Fitting a nanobody to a thioredoxin

How does a protein grip a surface where greasy side chains lie among charged groups and exposed backbone? Covering nonpolar atoms generally pays, but every polar group taken out of water needs a new partner. That is the problem posed by this site on the thiol reductase thioredoxin from Methanofollis.

The target sequence is: MPRLVLIDFYSAWCEPCREQTAAVDEVAGRLGEAVEVRKVDVAERRDLVSAYRLTTVPTIVIEMDGKVVKRLERPADAETLESLLNSLTDDHETRGRDYEQTSAD

The starting nanobody is: EVQLVESGGGLVQAGGSLRLFCAASGFVSGELGMAWLRQAPGKRREWVALIFSDGIALYAKSVKDRFTISRDNAKNTVSLQMNSLKPEDTAIYFCAKVYREDGRTRVSWGQGTQVTVSS

Predicted starting complex, target first:
């Protein structure tokens, strides 16, 4: 099982961030230990704003095994987040094929 | 005591540009950043852009790629370049300084400047 980390970048000033954090909490409840949630207040962690090259909040970053695999700069509901996290797990499990099938032109 | 004075608002056609300016005076320790917020008639005040003292900037999604916040720390000023303006950008725009004092986050506001975007 890949290690999935969902980072919820927010600001107390950002009203849409409240809705995003609620969706993150809901998906964390659904997926349990399959995803680790980290919540980051951008005013307290300017080093992470710079490191992740954030330009807006809310921003969701998803890491798999310590590598950024997805960035969402639009609010996403719990169903969208769950679907995305599940698809990332499925893609990880299929990596071992080694080749993408190339269609004949 | 922090005082903030906005300027540069006015009437502009959709698609046009304006540049807002904010002059801050007074000193606070614990500054977190300076910001522009706006309030349209009948709506809650909403954030537009935030800039930290080191120049790192964040934008509300609705204005990203159209607005640019910048600051001059030596002059204690902040500005907002607004491009590709839309009627929904019509609002009173407020400059704010955000800081921590006595363990609480505090905000000092300017009086606001009106921006009206006609279609």
């Amino acid at each position: 099982m890949p290690r999935l980390v969902l980072i919820d970048f927010y600001s107390a000033w950002c009203e849409p961030c409240r809705e995003q954090t609620a969706a993150v909490d809901e998906v964390a409840g659904r997926l349990g230990e399959a995803v680790e949630v980290r919540k980051v207040d951008v005013a307290e962690r300017r080093d992470l704003v710079s490191a992740y090259r954030l330009t807006t909040v809310p921003t969701i970053v998803i890491e798999m095994d310590g590598k950024v695999v997805k960035r969402l700069e639009r609010p996403a509901d719990a169903e969208t987040l769950e679907s995305l996290l599940n698809s990332l797990t499925d893609d990880h499990e299929t990596r071992g094929r080694d080749y993408e099938q190339t269609s004949a032109d | 005591e922090v005082q903030l004075v906005e300027s540069g608002g006015g009437l502009v056609q959709a698609g046009g540009s304006l540049r807002l300016f904010c002059a801050a005076s007074g000193f606070v320790s614990g500054e977190l950043g300076m910001a522009w917020l706006r309030q349209a008639p009948g709506k809650r005040r909403e954030w537009v852009a935030l800039i930290f003292s080191d120049g790192i900037a964040l934008y509300a999604k609705s204005v990203k790629d159209r607005f640019t916040i910048s600051r001059d720390n030596a002059k204690n000023t902040v500005s907002l370049q607004m491009n590709s303006l839309k009627p929904e950008d019509t609002a009173i725009y407020f400059c704010a300084k955000v800081y921590r004092e006595d363990g609480r986050t505090r905000v000092s506001w300017g009086q606001g400047t009106q921006v009206t975007v006609s279609s």

Numbering runs sequentially along each chain and follows no antibody scheme. All structures and outcomes here are computed rather than measured, and real binding may differ.

In the starting model, the binder's CDR2 lays F52, I56 and L58 against a patch that includes target V42, V49 and L54, while binder D54 forms a salt bridge with target R46. Framework W47 meets target C14 and V57, and V98 and V107 of CDR3 rest against target W13. Every substitution is in the binder, and each trial is made on, and compared with, the best design so far.

What happens when L32I in CDR1 is combined with Y59V in CDR2? The pair is computed to be favorable, and both are kept. L32 only grazes target R46, whereas I32 settles against target A43. Position 59 hydrogen-bonds to target T55 and T56 through its backbone, so those bonds survive the change of side chain. Binder K61 also gains a backbone hydrogen bond to target T56, and binder D54 lies closer against target R46. This trial alone cannot divide the credit.

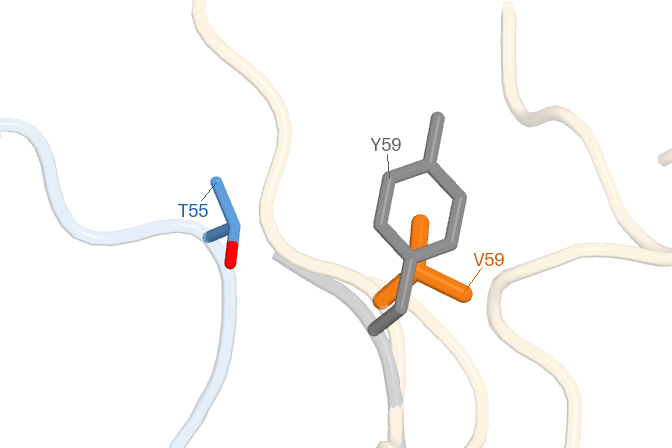
Y59V beside target T55, with the old side chain in gray, the new one in orange and the target in blue. These views use one predicted model apiece and draw its polar contacts as dashes; the text follows the consensus of the predictions, so the two can differ.

Does a positive charge in CDR3, through T105R, make a difference? Predicted binding is essentially unchanged, so T105 stays. Its hydrogen bond to target E44 gives way to salt bridges with target D41 and E44. The cost of desolvating and ordering a long, charged side chain may cancel the added attraction.

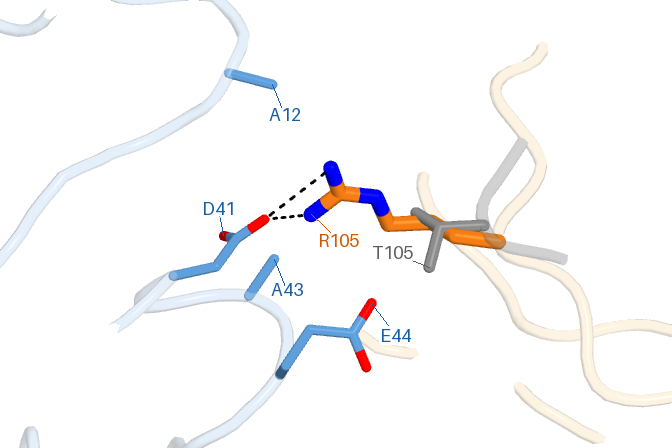
T105R with target A12, D41, A43 and E44.

What about I56T with L58W, shrinking one CDR2 side chain and enlarging another? This is predicted to diminish binding greatly. I56 only skims the target helix, but L58 nestles among target V42, V49, L54, T55 and T56. The variant has no reliable placement, so its contacts are unknown. Tryptophan may be too bulky here, though the threonine could contribute too.

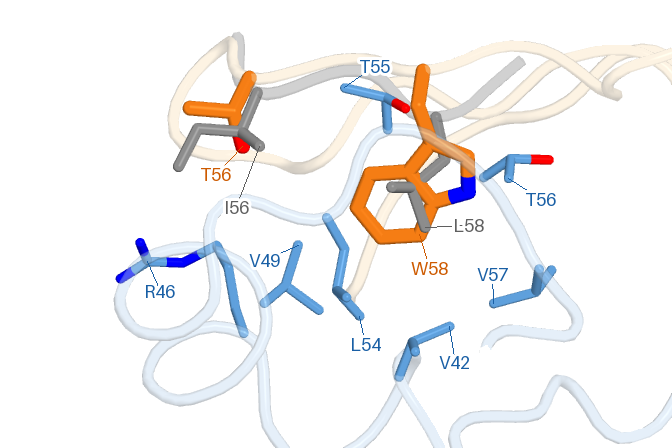
I56T and L58W laid onto the earlier design's pose, near target V42, R46, V49 and L54 to V57.

Suppose a CDR1 glycine acquires a side chain: what does G33L do? It is predicted to boost binding and joins the best design so far. Glycine makes no lasting contact, while leucine reaches target A43. Elsewhere, binder W109 comes against target W13, and binder R100 loses its salt bridge to target E44. The added nonpolar contact plausibly outweighs the lost ion pair.

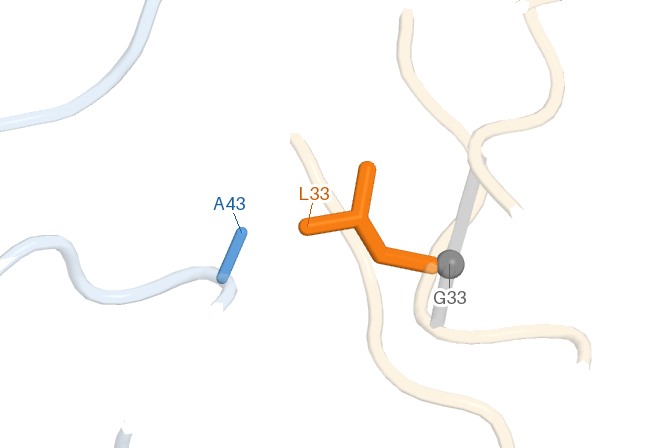
G33L beside target A43.

How does CDR2 respond to L58K with V59S? The result is computed to be strongly unfavorable, and the complex can no longer be modelled with confidence. Serine could in principle keep the backbone bonds that V59 makes to target T55 and T56. Lysine, however, would bring a charge to where leucine meets target V42 and L54. That makes it the likelier culprit, although the two are not separated.

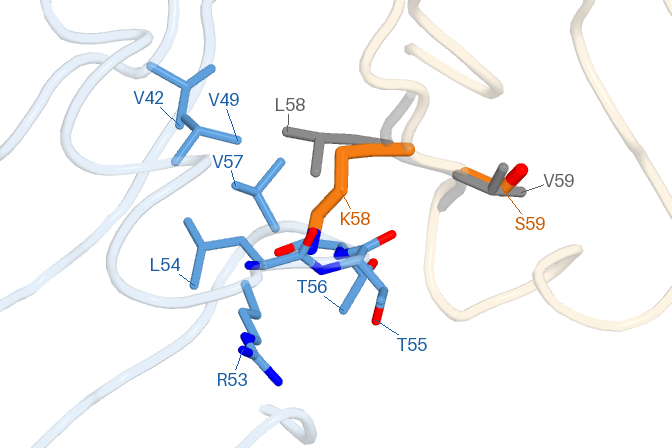
L58K and V59S laid onto the earlier design's pose, near target V42, V49 and R53 to V57.

What if V59Y restores the original tyrosine? The reversal is predicted to diminish binding. The backbone bonds to target T55 and T56 persist, but binder K61 loses its bond to target T56, and binder W109 leaves target W13. Valine therefore has an advantage of its own in this background, perhaps through how it lets the nanobody sit.

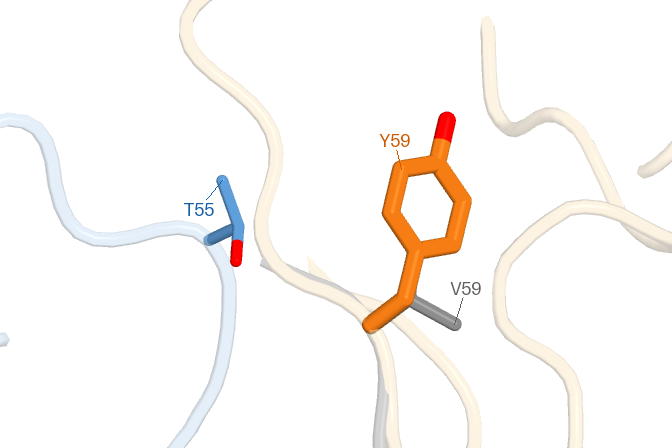
V59Y beside target T55.

What comes of pairing D54S with L58F? Together they are computed to be highly unfavorable, leaving no trustworthy arrangement to inspect. Serine cannot reproduce the salt bridge from D54 to target R46, and a rigid phenyl ring may fit poorly in leucine's place by target V42 and L54. Either could be responsible.

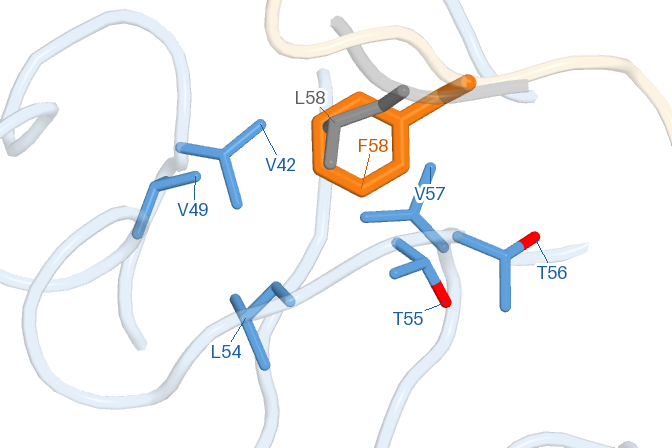
L58F with target V42, V49 and L54 to V57.

How does L50H, at the start of CDR2, fare? It is predicted to diminish binding sharply. Leucine and histidine alike merely brush target S11 and V42, but the neighbors change: binder F52 loses target V42, while binder L58 picks up target V49. Position 50 may matter by supporting the side chains that do the gripping.

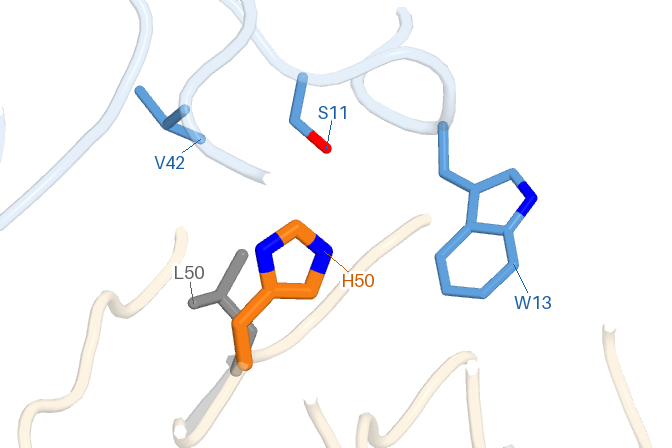
L50H with target S11, W13 and V42.

What does moving a single methyl group do, as in L58I? The substitution is computed to be very unfavorable. Isoleucine keeps contact with target V42, T55 and T56, but trades target L54 for V49, and binder F52 again comes off target V42. Since size and greasiness hardly change, shape is the likely explanation.

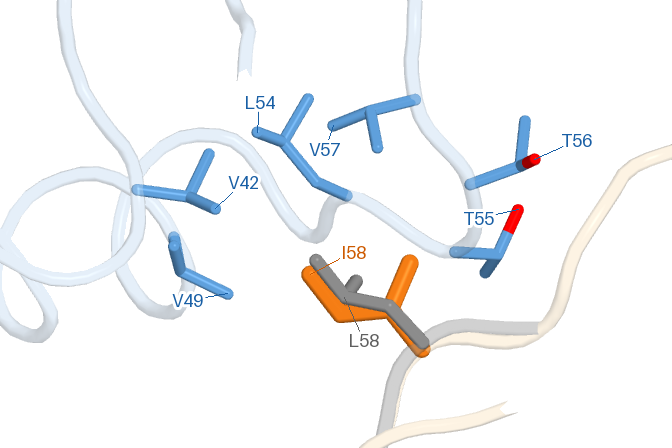
L58I with target V42, V49 and L54 to V57.

And if F52L and I56L put two more leucines into CDR2? Predicted binding is much diminished. L56 makes firmer contact with target R46 and V49 than I56 does, but L52 keeps only target R46, giving up phenylalanine's reach to V42 and V49. Binder L33 also shifts from target A43 to W13. The missing ring is a plausible cause, though it is not isolated.

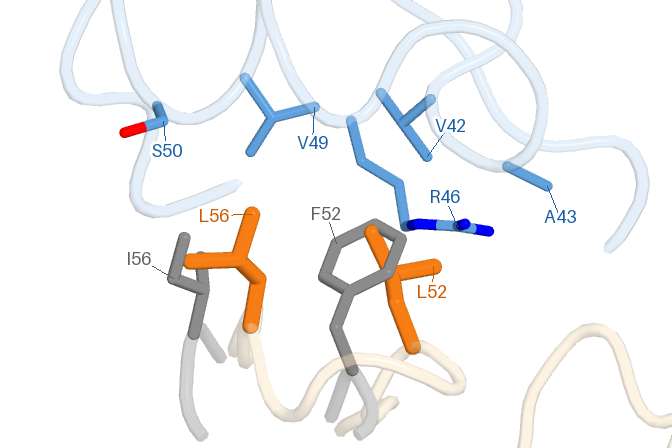
F52L and I56L with target V42, A43, R46, V49 and S50.

What follows from F52M together with D54I? The combination is computed to be strongly unfavorable, with no dependable bound structure. It removes both the ring lying across target V42, R46 and V49 and the carboxylate paired with that same arginine. An arginine offers a hydrocarbon stem and a charged tip, and binder F52 and D54 seem to suit the two parts.

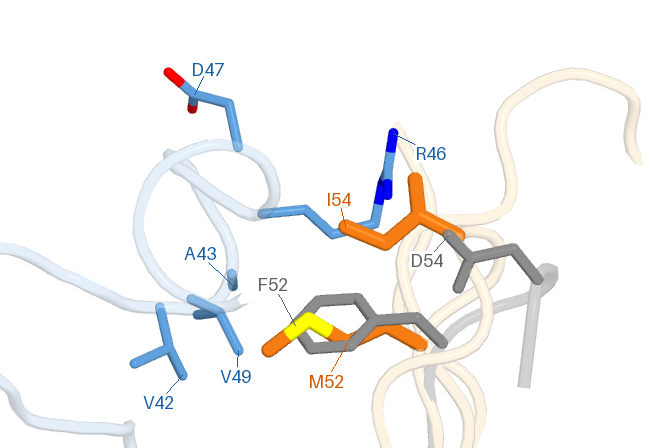
F52M and D54I laid onto the earlier design's pose, near target V42, A43, R46, D47 and V49.

How does a larger ring behave, with F52W alone? It is predicted to diminish binding, though less severely. Tryptophan holds on to target V42 and R46 but loses V49. Aromatic character alone appears insufficient, with phenylalanine's outline matching this surface better.

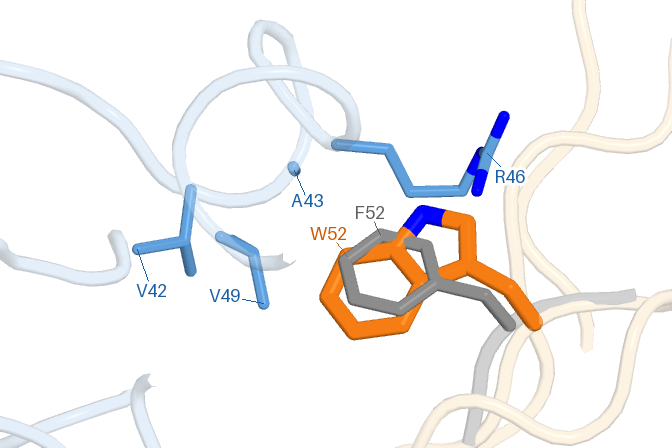
F52W with target V42, A43, R46 and V49.

What does a neutral amide do in L58Q? This is computed to be highly unfavorable, and the binder's position becomes uncertain. Leucine's place beside target V42 and L54 probably offers glutamine too little in return for the hydrogen bonds it would give up with water.

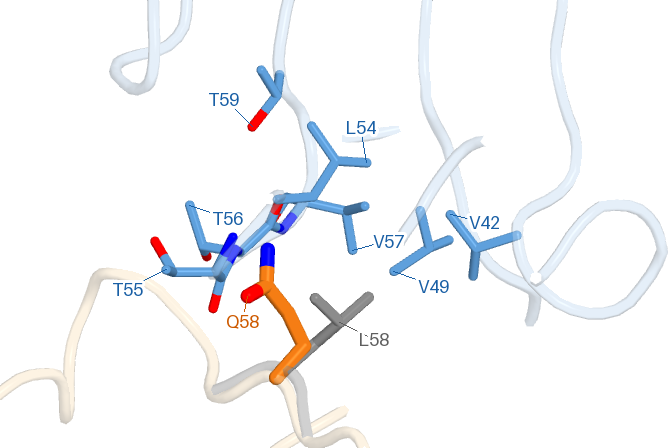
L58Q laid onto the earlier design's pose, near target V42, V49, L54 to V57 and T59.

Would the shorter side chain of L58T behave differently? It too is predicted to diminish binding greatly, again without a credible model of the complex. Threonine branches near the backbone, like isoleucine, and carries a hydroxyl, so it probably lacks both the reach and the nonpolar surface that leucine presents to target V42 and L54.

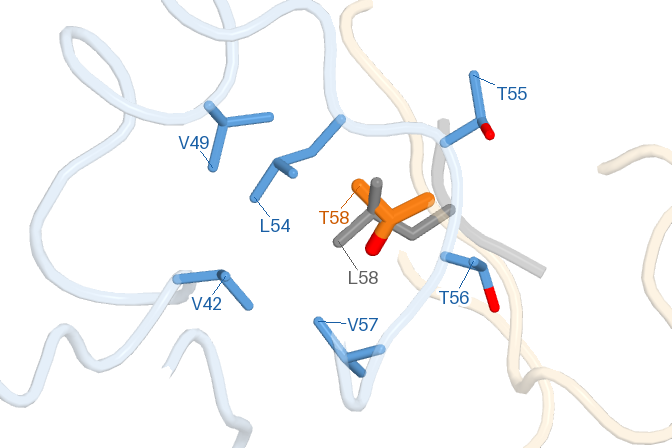
L58T with target V42, V49 and L54 to V57.

What if F52M is paired with D54P? The computed effect is very unfavorable. Methionine touches target R46 and V49 but misses V42, and proline makes no steady contact in place of the salt bridge. Binder S53 gains a backbone hydrogen bond to target R46, while binder K61 loses its own to target T56. Proline may also reshape the loop, so neither substitution can be singled out.

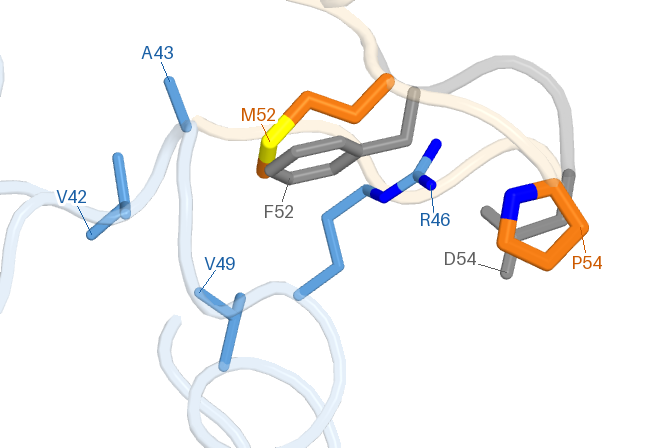
F52M and D54P with target V42, A43, R46 and V49.

How does a flexible polar side chain do in L50Q? It is predicted to diminish binding markedly. Glutamine keeps leucine's faint contact with target S11 and V42 and also brushes A43, while binder F52 slides from target V42 to A43. Both polar replacements at position 50 thus cost F52 the same contact, suggesting that leucine helps hold the ring in place.

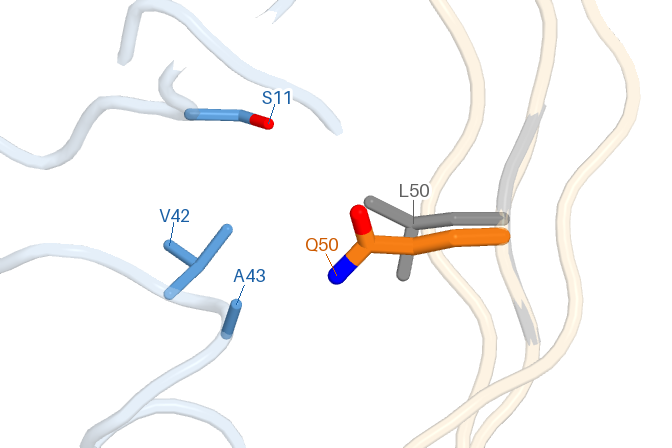
L50Q with target S11, V42 and A43.

What is one extra carbon worth in CDR3, with V107I? The substitution is computed to be unfavorable. Isoleucine rests on target W13 just as valine does, but binder W109 loses that tryptophan while binder L33 gains it. The added bulk may disturb how the binder's side chains share the ring.

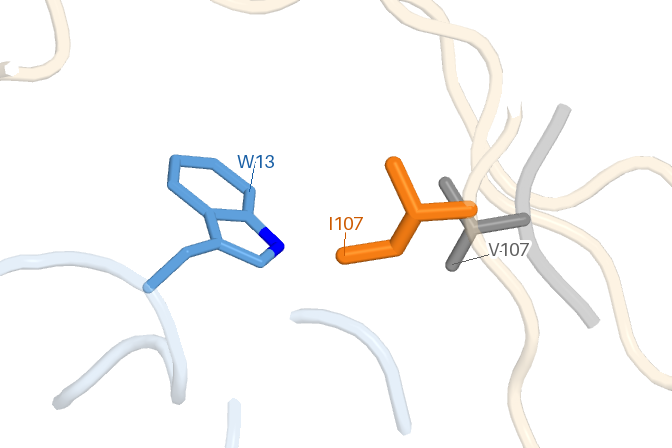
V107I beside target W13.

What happens when L33A trims a CDR1 side chain to a methyl group? Predicted binding is greatly diminished. Alanine loses leucine's contact with target A43, and binder W109 parts from target W13, although binder L50 now meets it. This mirrors the glycine at this position and suggests that a side chain needs length to be useful here.

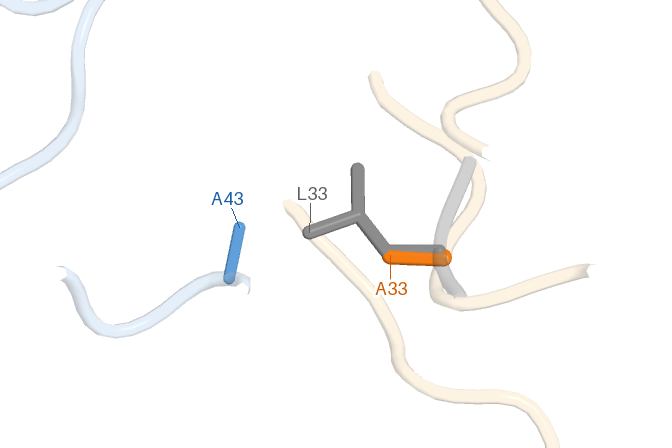
L33A beside target A43.

What about I56Y in CDR2 with R100K in CDR3? The pair is predicted to boost binding, and both are kept. Where isoleucine only skims target R46, V49 and S50, tyrosine lies against them and hydrogen-bonds to the backbone of target L54. Neither R100 nor K100 has a steady target contact, so tyrosine is the likelier source of the gain, though it is not tested alone. Binder E46 also gains a salt bridge with target R18 while nearing the like-charged target E15. Binder L58 loses target T56, and binder D54 sits less snugly against target R46 but keeps its salt bridge.

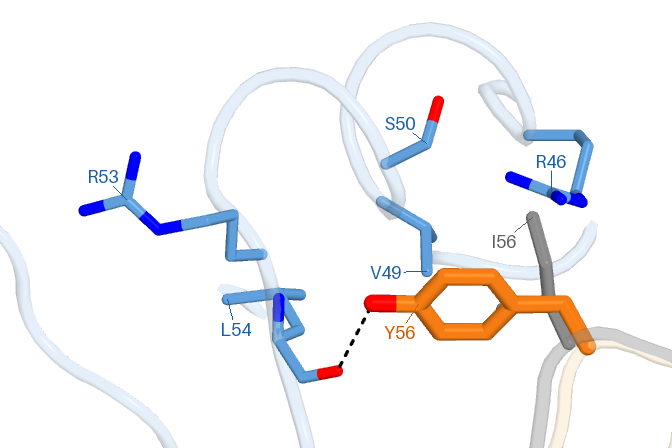
I56Y with target R46, V49, S50, R53 and L54.

The best design overall carries L32I, G33L, I56Y, Y59V and R100K. It is computed to be far more favorable than the start, and its interface is modelled with confidence.

Its sequence is: EVQLVESGGGLVQAGGSLRLFCAASGFVSGEILMAWLRQAPGKRREWVALIFSDGYALVAKSVKDRFTISRDNAKNTVSLQMNSLKPEDTAIYFCAKVYKEDGRTRVSWGQGTQVTVSS

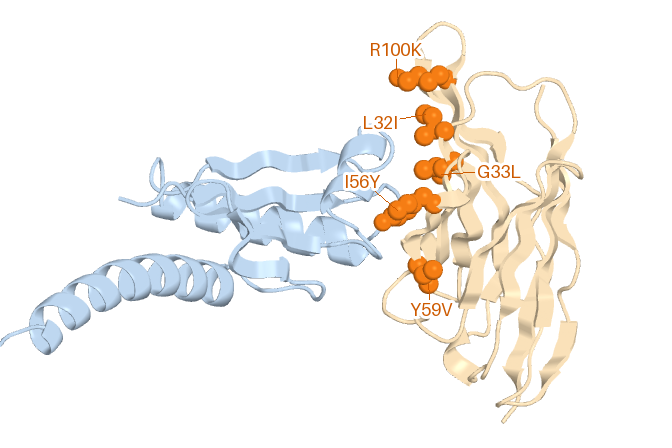
The whole final complex, with the target in pale blue, the binder in pale orange and the side chains that differ from the start as orange spheres.

So what does this target want from a binder? The predictions favor a closely shaped nonpolar core in CDR2: leucine at 58 against target V42 and L54, phenylalanine at 52 across target V42, R46 and V49, and leucine at 50 in apparent support. Around that core, the favored design has aspartate at 54 for target R46 and tyrosine at 56 for the helix and the backbone of target L54, though the evidence for these comes from paired substitutions. Binder position 59 bonds to target T55 and T56 through its backbone, with valine preferred to tyrosine. The predictions also favor leucine at binder position 33 to reach target A43, and binder V107 alongside W109 on target W13.

They disfavor polar side chains at binder positions 50 and 58, altered branching at 58, a short residue at 33, and extra bulk at 52 or 107. Extra salt bridges from position 105 bring no predicted gain, and every variant seen to part binder position 52 from target V42 is computed to be strongly unfavorable.